Substitutions in a nanobody against a MEKHLA domain-containing protein

The target was a bacterial MEKHLA domain-containing protein.

Target sequence: MTNNIQLPWQQETVIRHSLRLLRSFEYWTGRSLLYVNGSAQEIAQALFAAPFVLVSHGTEPDPIFNYGNRKALELWELSWQDFTKMPSRKTAEEVVQEERNRLLAETTSKGFSNFSGIRISSTGKRFYIKDGVVWNLLDENDQYCGQAAVYSNYEFML

Starting nanobody, numbered sequentially along its chain: EVQLVESGGGVVQPGGSLRLSCAASGFLLQISNNYWYRQAAGIERELIASIGFNGRIDYVDSVKGRFTISRDNSENTMYLQMNSLRAEDTGLYYCAAHNPLRDFGSPAEVFDYWGQGTLVTVSS

Modelled complex:
Amino acid sequence: MTNNIQLPWQQETVIRHSLRLLRSFEYWTGRSLLYVNGSAQEIAQALFAAPFVLVSHGTEPDPIFNYGNRKALELWELSWQDFTKMPSRKTAEEVVQEERNRLLAETTSKGFSNFSGIRISSTGKRFYIKDGVVWNLLDENDQYCGQAAVYSNYEFML
Amino acid sequence: EVQLVESGGGVVQPGGSLRLSCAASGFLLQISNNYWYRQAAGIERELIASIGFNGRIDYVDSVKGRFTISRDNSENTMYLQMNSLRAEDTGLYYCAAHNPLRDFGSPAEVFDYWGQGTLVTVSS
Repeated sequence: MTNNIQLPWQQETVIRHSLRLLRSFEYWTGRSLLYVNGSAQEIAQALFAAPFVLVSHGTEPDPIFNYGNRKALELWELSWQDFTKMPSRKTAEEVVQEERNRLLAETTSKGFSNFSGIRISSTGKRFYIKDGVVWNLLDENDQYCGQAAVYSNYEFML
Repeated sequence: EVQLVESGGGVVQPGGSLRLSCAASGFLLQISNNYWYRQAAGIERELIASIGFNGRIDYVDSVKGRFTISRDNSENTMYLQMNSLRAEDTGLYYCAAHNPLRDFGSPAEVFDYWGQGTLVTVSS
């Protein structure tokens, strides 16, 4: 006898969002982020457990994270609840203006871009991301609803 | 290069119709907020219709029920269908786009793009 605590991939809103993450990635890049078959919930579970860091945020002027998979929560050292209340700006160091301009230009013209850069965990640990991908999210009506980033290659910095 | 190019303006009698187009190049209208403005002689530019990146459409009261904004993502083009035109609708019509996109992990940057305008004249 246990009280059932609903995991992220069991929530309808998270399941729907997981499908948006996958569909939007393929829409812009022409490649699959994760090959998986099954029900929507099984797909959401596979994405949450995937061996890469995956995060996304919404469309607020100061965007708040609305998704982090298991690797993201481990890397940021936060629960789902705390992660999905955190402004995404708090996790980044200032970047050189030229690189920021490049990223903005690419995402506005192509819908995605490759990036590298420094992020900061909730405990102040700095890590450098190599070969990340950022893309614009589209809902079921092909309307912009946020941005996502994925990466698997990073190094902690001393 | 980023461009917005309006077309479809012209001379029309009161009660008539025109369809304006705003073709974008160098960026995606689908992921920005898009606007139609108009400017009559001696008057400040007035926002008249908008379609957001989320599909929300808004109109000022003076054009509600007569004008319809739409966007065709495959053509990267926004439209303004103008029906039941009146003399006070005469003016230079501009399209504009405001970028709501964020550099992930950074504060939002806003940029604006404007077209050159297309003239609409409603006269008997």

None of these binders was made or assayed, and all structures and outcomes are computed predictions.

1. The first mutant was L28S+D103E+A108D. Binder Leu28, in CDR1, lay against target Trp28, Thr108 and Ser109, with a backbone hydrogen bond to Thr108, while CDR3 Asp103 and Ala108 only grazed the target. The mutant ranked lower than the start and could not be placed reliably. Serine may have been too small and polar to replace the leucine, though its effect was not isolated.

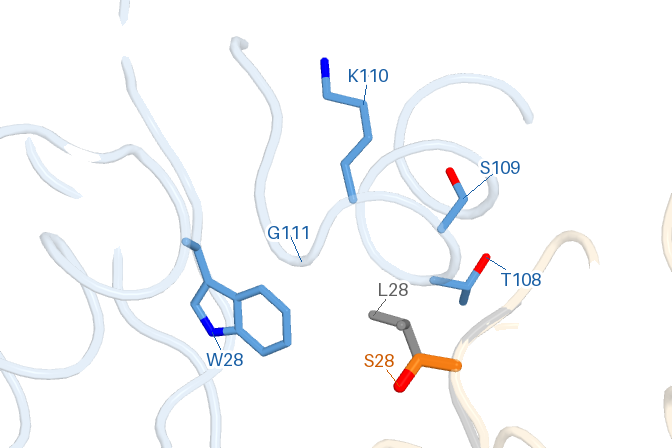
L28S overlaid on the earlier pose near target Trp28, Thr108 and Ser109, with the old side chain gray, the new one orange and target residues blue. Each close-up shows one of several predicted models, with close polar atoms joined by dashes; only those that persist from model to model count as bonds in the text.

2. In R56E+N99L+R102Y+F111P, CDR3 Arg102 had touched target Pro63, and Phe111 target Thr108; binder Arg56 and Asn99 had little or no contact. The modelled interaction got weaker, leaving the binding geometry uncertain. Proline restricts the backbone and might have distorted CDR3, but any of the substitutions could have contributed.

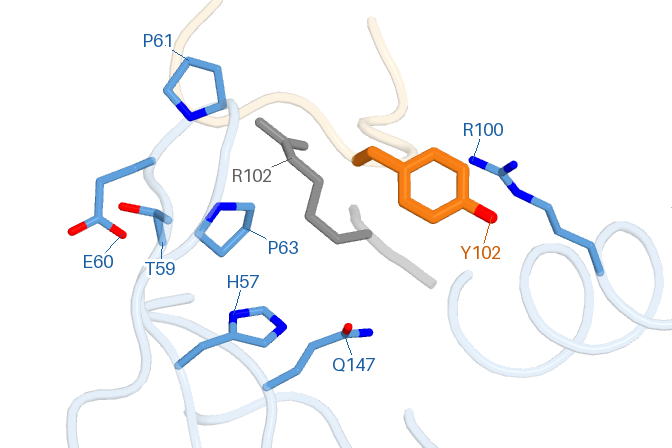
R102Y overlaid on the earlier pose near target His57, Thr59 and Pro63.

3. F53Y+R102Y+P107V altered CDR2 Phe53, which rested on target Thr59 and Tyr144, and CDR3 Arg102 and Pro107, the latter hydrogen-bonded through its backbone to target Arg100. It was predicted to boost binding and became the best design so far. Binder Tyr53 added a hydrogen bond to target Thr59, Tyr102 met target Tyr144 and Gln147, and Val107 met target Leu104, although binder Leu101 left target Tyr144. The new aromatic and aliphatic packing plausibly helped.

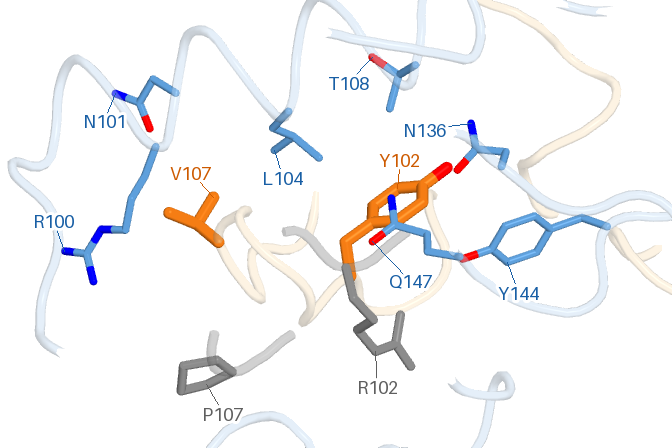
R102Y and P107V with target Arg100, Leu104, Tyr144 and Gln147.

4. G26T+I31N+D103N+S106Y was built on mutant 3. There, CDR1 Ile31 touched target Thr108, Asn136 and Tyr144, and CDR3 Asp103 touched target Pro63 and hydrogen-bonded to Ser88; binder Gly26 and Ser106 made only glancing contact. The combination was predicted to be strongly deleterious, and no dependable pose emerged. A polar amide may have suited the isoleucine's packing site poorly.

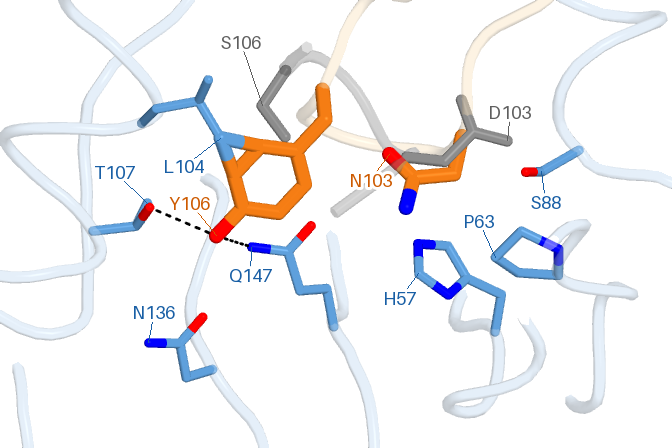
D103N and S106Y with target Pro63, Ser88, Leu104 and Gln147.

5. L28M changed only the CDR1 leucine, then nestled against target Trp28, Thr108, Ser109 and Lys110. It was expected to reduce affinity. Its new contacts could not be assigned, but methionine is also hydrophobic, so the site seemed to prefer leucine's branched shape to a longer, more flexible chain.

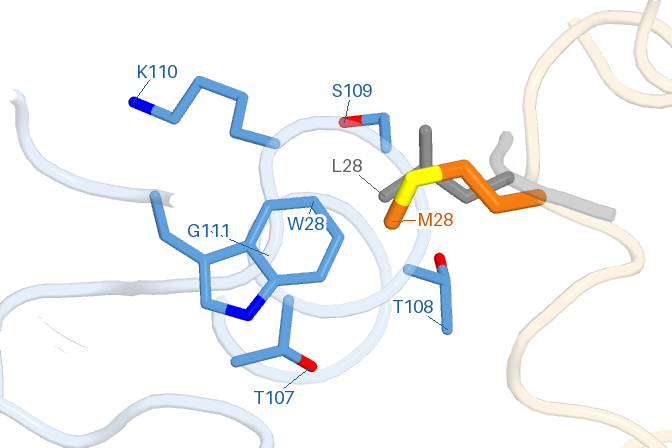
L28M with target Trp28, Thr108, Ser109 and Lys110.

6. Q30R+Y53F+Y102R reverted both new binder tyrosines, which contacted target Tyr144, and replaced CDR1 Gln30, which touched target Leu138 and hydrogen-bonded to the Asp142 backbone. This mutant ranked far lower, with no trustworthy placement. Losing the glutamine's bond or the packing of binder Tyr102 could have been responsible.

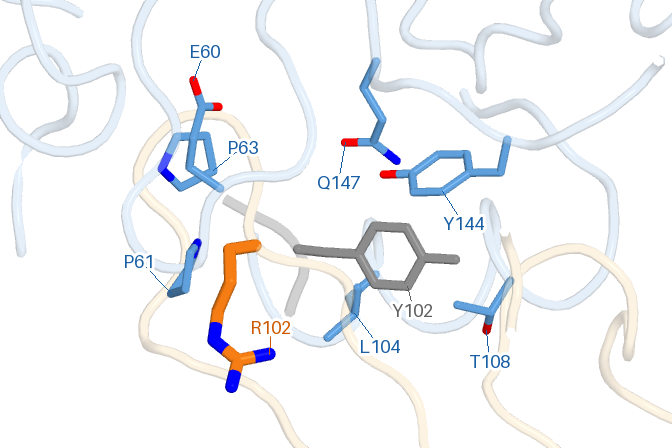
Y102R with target Pro63, Tyr144 and Gln147.

7. S32A+N33D+N99L+P100K changed CDR1 Ser32 and Asn33, which lacked stable contacts, CDR3 Asn99, which brushed target Leu104, and CDR3 Pro100, which leaned on target Tyr144. The modelled interaction got much stronger, and all four substitutions were kept. Binder Lys100 hydrogen-bonded to the target Thr59 backbone, and binder Tyr102 gained packing on Thr59 and bonds to the Thr59 and Glu60 backbones. Binder Leu99 skimmed target Thr108, while Ile31 lost target Asn136. A better grip on the target's Thr59 loop was the likely benefit, though no single substitution could be credited.

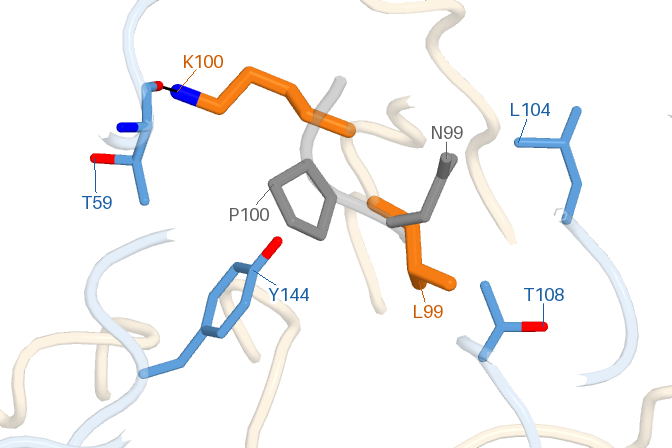
P100K and N99L with target Thr59, Leu104, Thr108 and Tyr144.

8. D103E lengthened a CDR3 aspartate that, in mutant 7, lay against target Arg100 and formed a salt bridge with it. The substitution was predicted to diminish binding greatly. Glutamate kept both interactions, so the contacts did not explain the result; perhaps the extra methylene strained the loop.

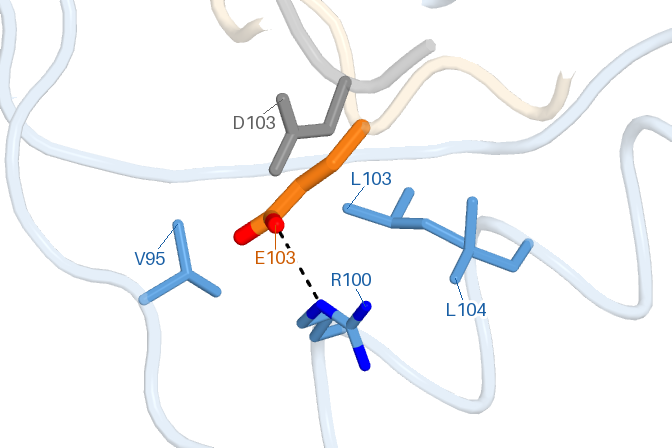
D103E with target Val95, Arg100, Leu103 and Leu104.

9. L28S+I31Q+G55H+V107N replaced binder Leu28 and Ile31, both against target Thr108, CDR2 Gly55, whose backbone bonded to target Gln143, and CDR3 Val107, by then against target Asp62. It ranked far below the best design so far, and its position on the target was unresolved. Turning three aliphatic side chains polar probably removed useful packing.

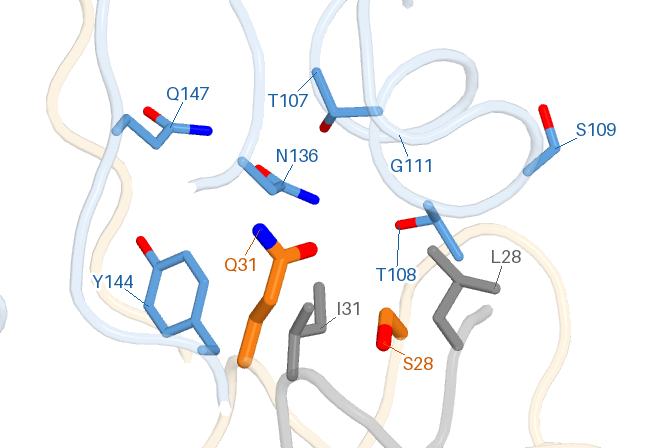
I31Q and L28S with target Thr108, Ser109 and Tyr144.

10. F111K put lysine in place of a CDR3 phenylalanine that no longer had a stable target contact. It was expected to enhance affinity greatly and was carried forward. The lysine made no lasting contact either, although binder framework Arg71 gained a hydrogen bond to target Gln143. Direct contacts offered no explanation; an effect on loop conformation or overall charge was possible.

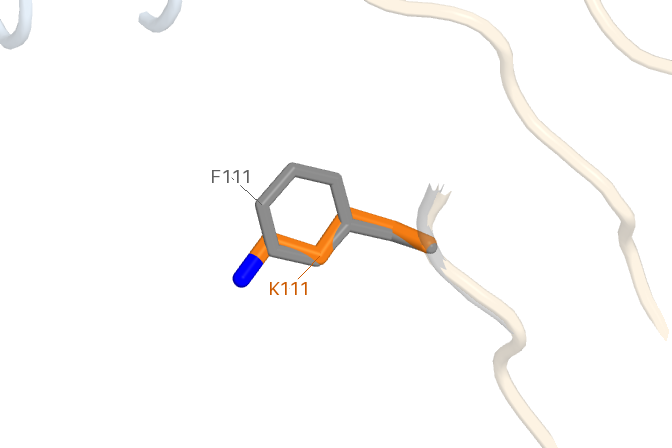
F111K, with no target residue close enough to be drawn.

11. E109Y, made on mutant 10, replaced a CDR3 glutamate that formed a salt bridge with target Arg100. The prediction was deleterious. Tyrosine found no consistent partner on the target, suggesting that the charge pair had been useful.

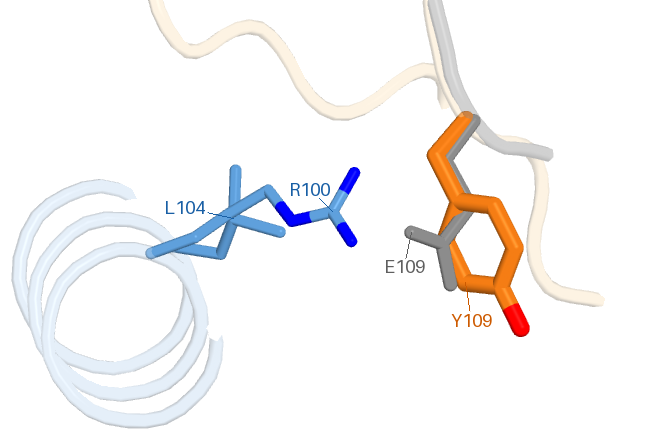
E109Y with target Arg100 and Leu104.

12. Y53F removed the hydroxyl from the CDR2 tyrosine that hydrogen-bonded to target Thr59. It was predicted to be about neutral, and tyrosine was retained. Phenylalanine preserved the packing on target Thr59 and Tyr144 and the backbone bond to Tyr144, so the ring seemed to matter more than the hydroxyl. The bond from binder Arg71 to target Gln143 also vanished, casting doubt on it as the source of mutant 10's gain.

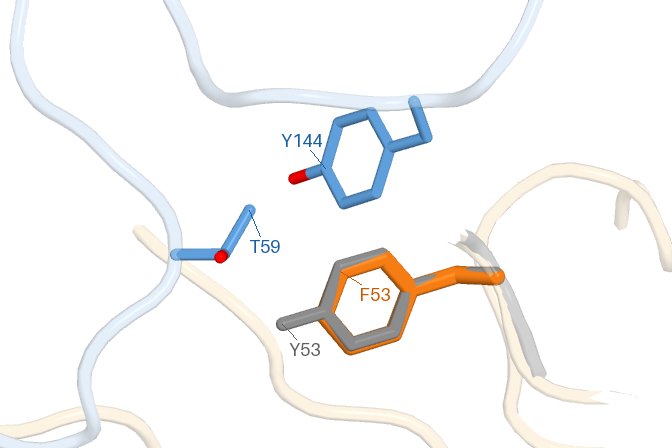
Y53F with target Thr59 and Tyr144.

13. I31N+G55S+F104D changed binder Ile31, against target Thr108 and Tyr144, Gly55, bonded to target Gln143, and CDR3 Phe104, seated among target His57, Phe65, Val134, Gln147, Ala148 and Ala149. The modelled interaction became far weaker, without a credible pose. Burying a carboxylate in that largely nonpolar pocket would be costly, making F104D a likely but unproven cause.

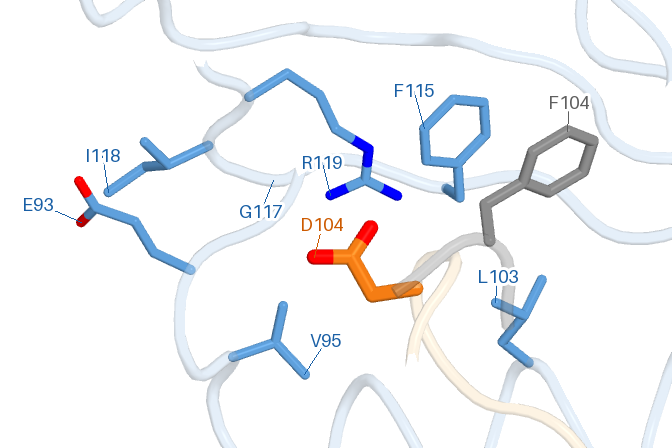
F104D overlaid on the earlier pose near target Val95, Leu103, Phe115 and Arg119.

14. L99Q+L101W+D103Y+S106Q lay wholly in CDR3. Binder Leu99 and Leu101 touched target Thr108, Leu101 also reached target Leu104, Asp103 paired with target Arg100, and Ser106 was peripheral. A large reduction in affinity was expected, and the new contacts were uncertain. Tyrosine could not keep the salt bridge, and tryptophan may have crowded the target helix.

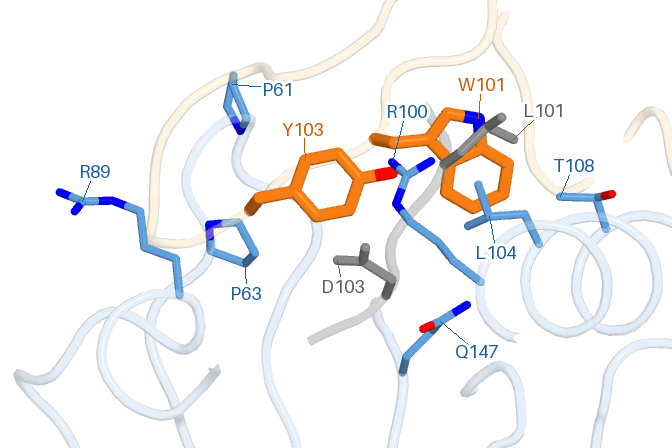
D103Y and L101W overlaid on the earlier pose near target Arg100, Leu104 and Thr108.

15. G26M+Y53S+G55S altered binder Gly26, lightly touching target Thr108 and Ser109, Tyr53, against target Thr59 and Tyr144, and Gly55, bonded to target Gln143. It ranked much lower and lacked a reliable pose. Losing the aromatic ring would fit the lesson of mutant 12, but every mutant that replaced Gly55 also fared badly, so its backbone freedom may have mattered too.

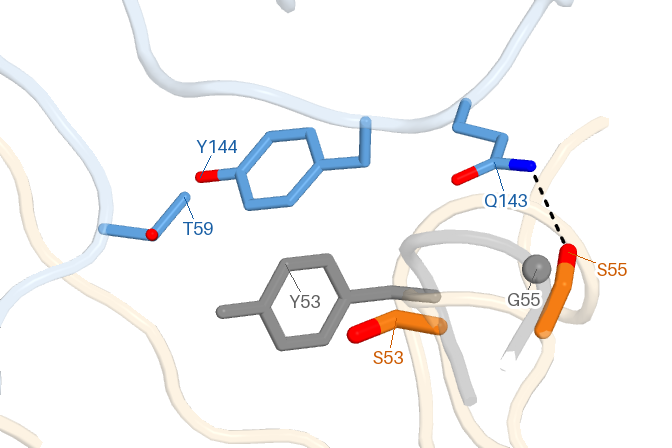
Y53S and G55S with target Thr59, Gln143 and Tyr144.

16. G105M added a side chain where a CDR3 glycine had just brushed target Arg89 and Ala92. It was predicted to diminish binding. Methionine reached target Ala92, Val95 and Arg119, but binder Ala108 lost its packing on target Pro61. The added bulk may have shifted the loop, costing more than the new contacts returned.

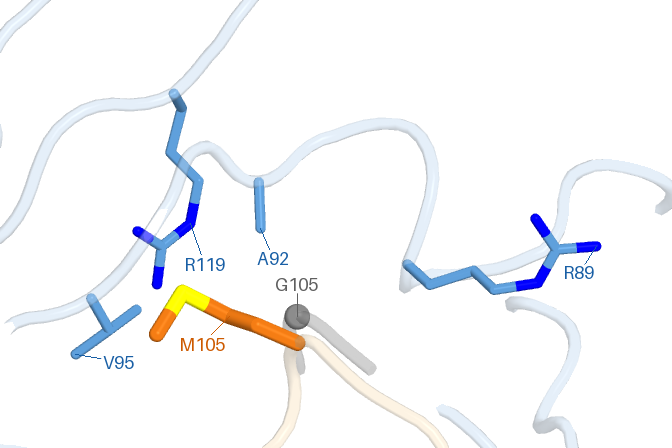
G105M with target Arg89, Ala92, Val95 and Arg119.

The best design overall was mutant 10, carrying S32A+N33D+F53Y+N99L+P100K+R102Y+P107V+F111K. It ranked far higher than the start, and its interface was predicted with confidence.

Final sequence: EVQLVESGGGVVQPGGSLRLSCAASGFLLQIADNYWYRQAAGIERELIASIGYNGRIDYVDSVKGRFTISRDNSENTMYLQMNSLRAEDTGLYYCAAHLKLYDFGSVAEVKDYWGQGTLVTVSS

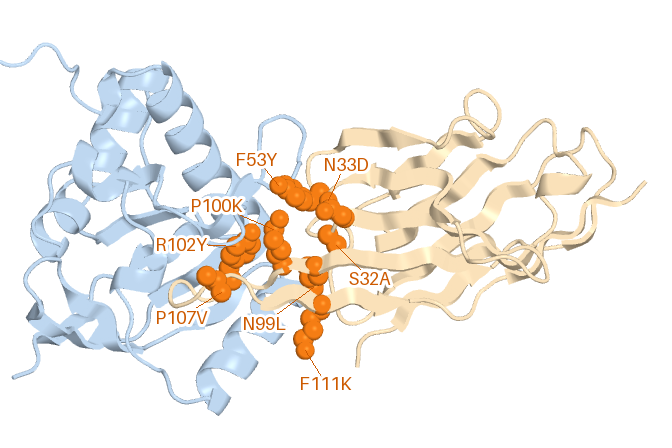
The whole final complex, with the target pale blue, the binder pale orange and side chains that differ from the start as orange spheres.

Against this target, the predictions favored aliphatic packing on the target helix around Thr108, supplied by binder Leu28, Ile31, Leu99 and Leu101. They also favored aromatic rings on the binder: Phe104 in the pocket by target Phe65 and Val134, tyrosine or phenylalanine at position 53 against target Tyr144, and Tyr102 bonding to the backbone of target Thr59 and Glu60. Target Arg100 was best met by acids, specifically aspartate at binder position 103, along with Glu109. Away from the contact surface, lysine was preferred to phenylalanine at binder position 111.

Single substitutions argued against methionine at binder positions 28 and 105, a longer acid at 103 and tyrosine at 109. Polar replacements for binder Leu28, Ile31, Tyr53 or Phe104, and side chains added at Gly55, were also disfavored by the predictions, though that evidence came only from combined substitutions.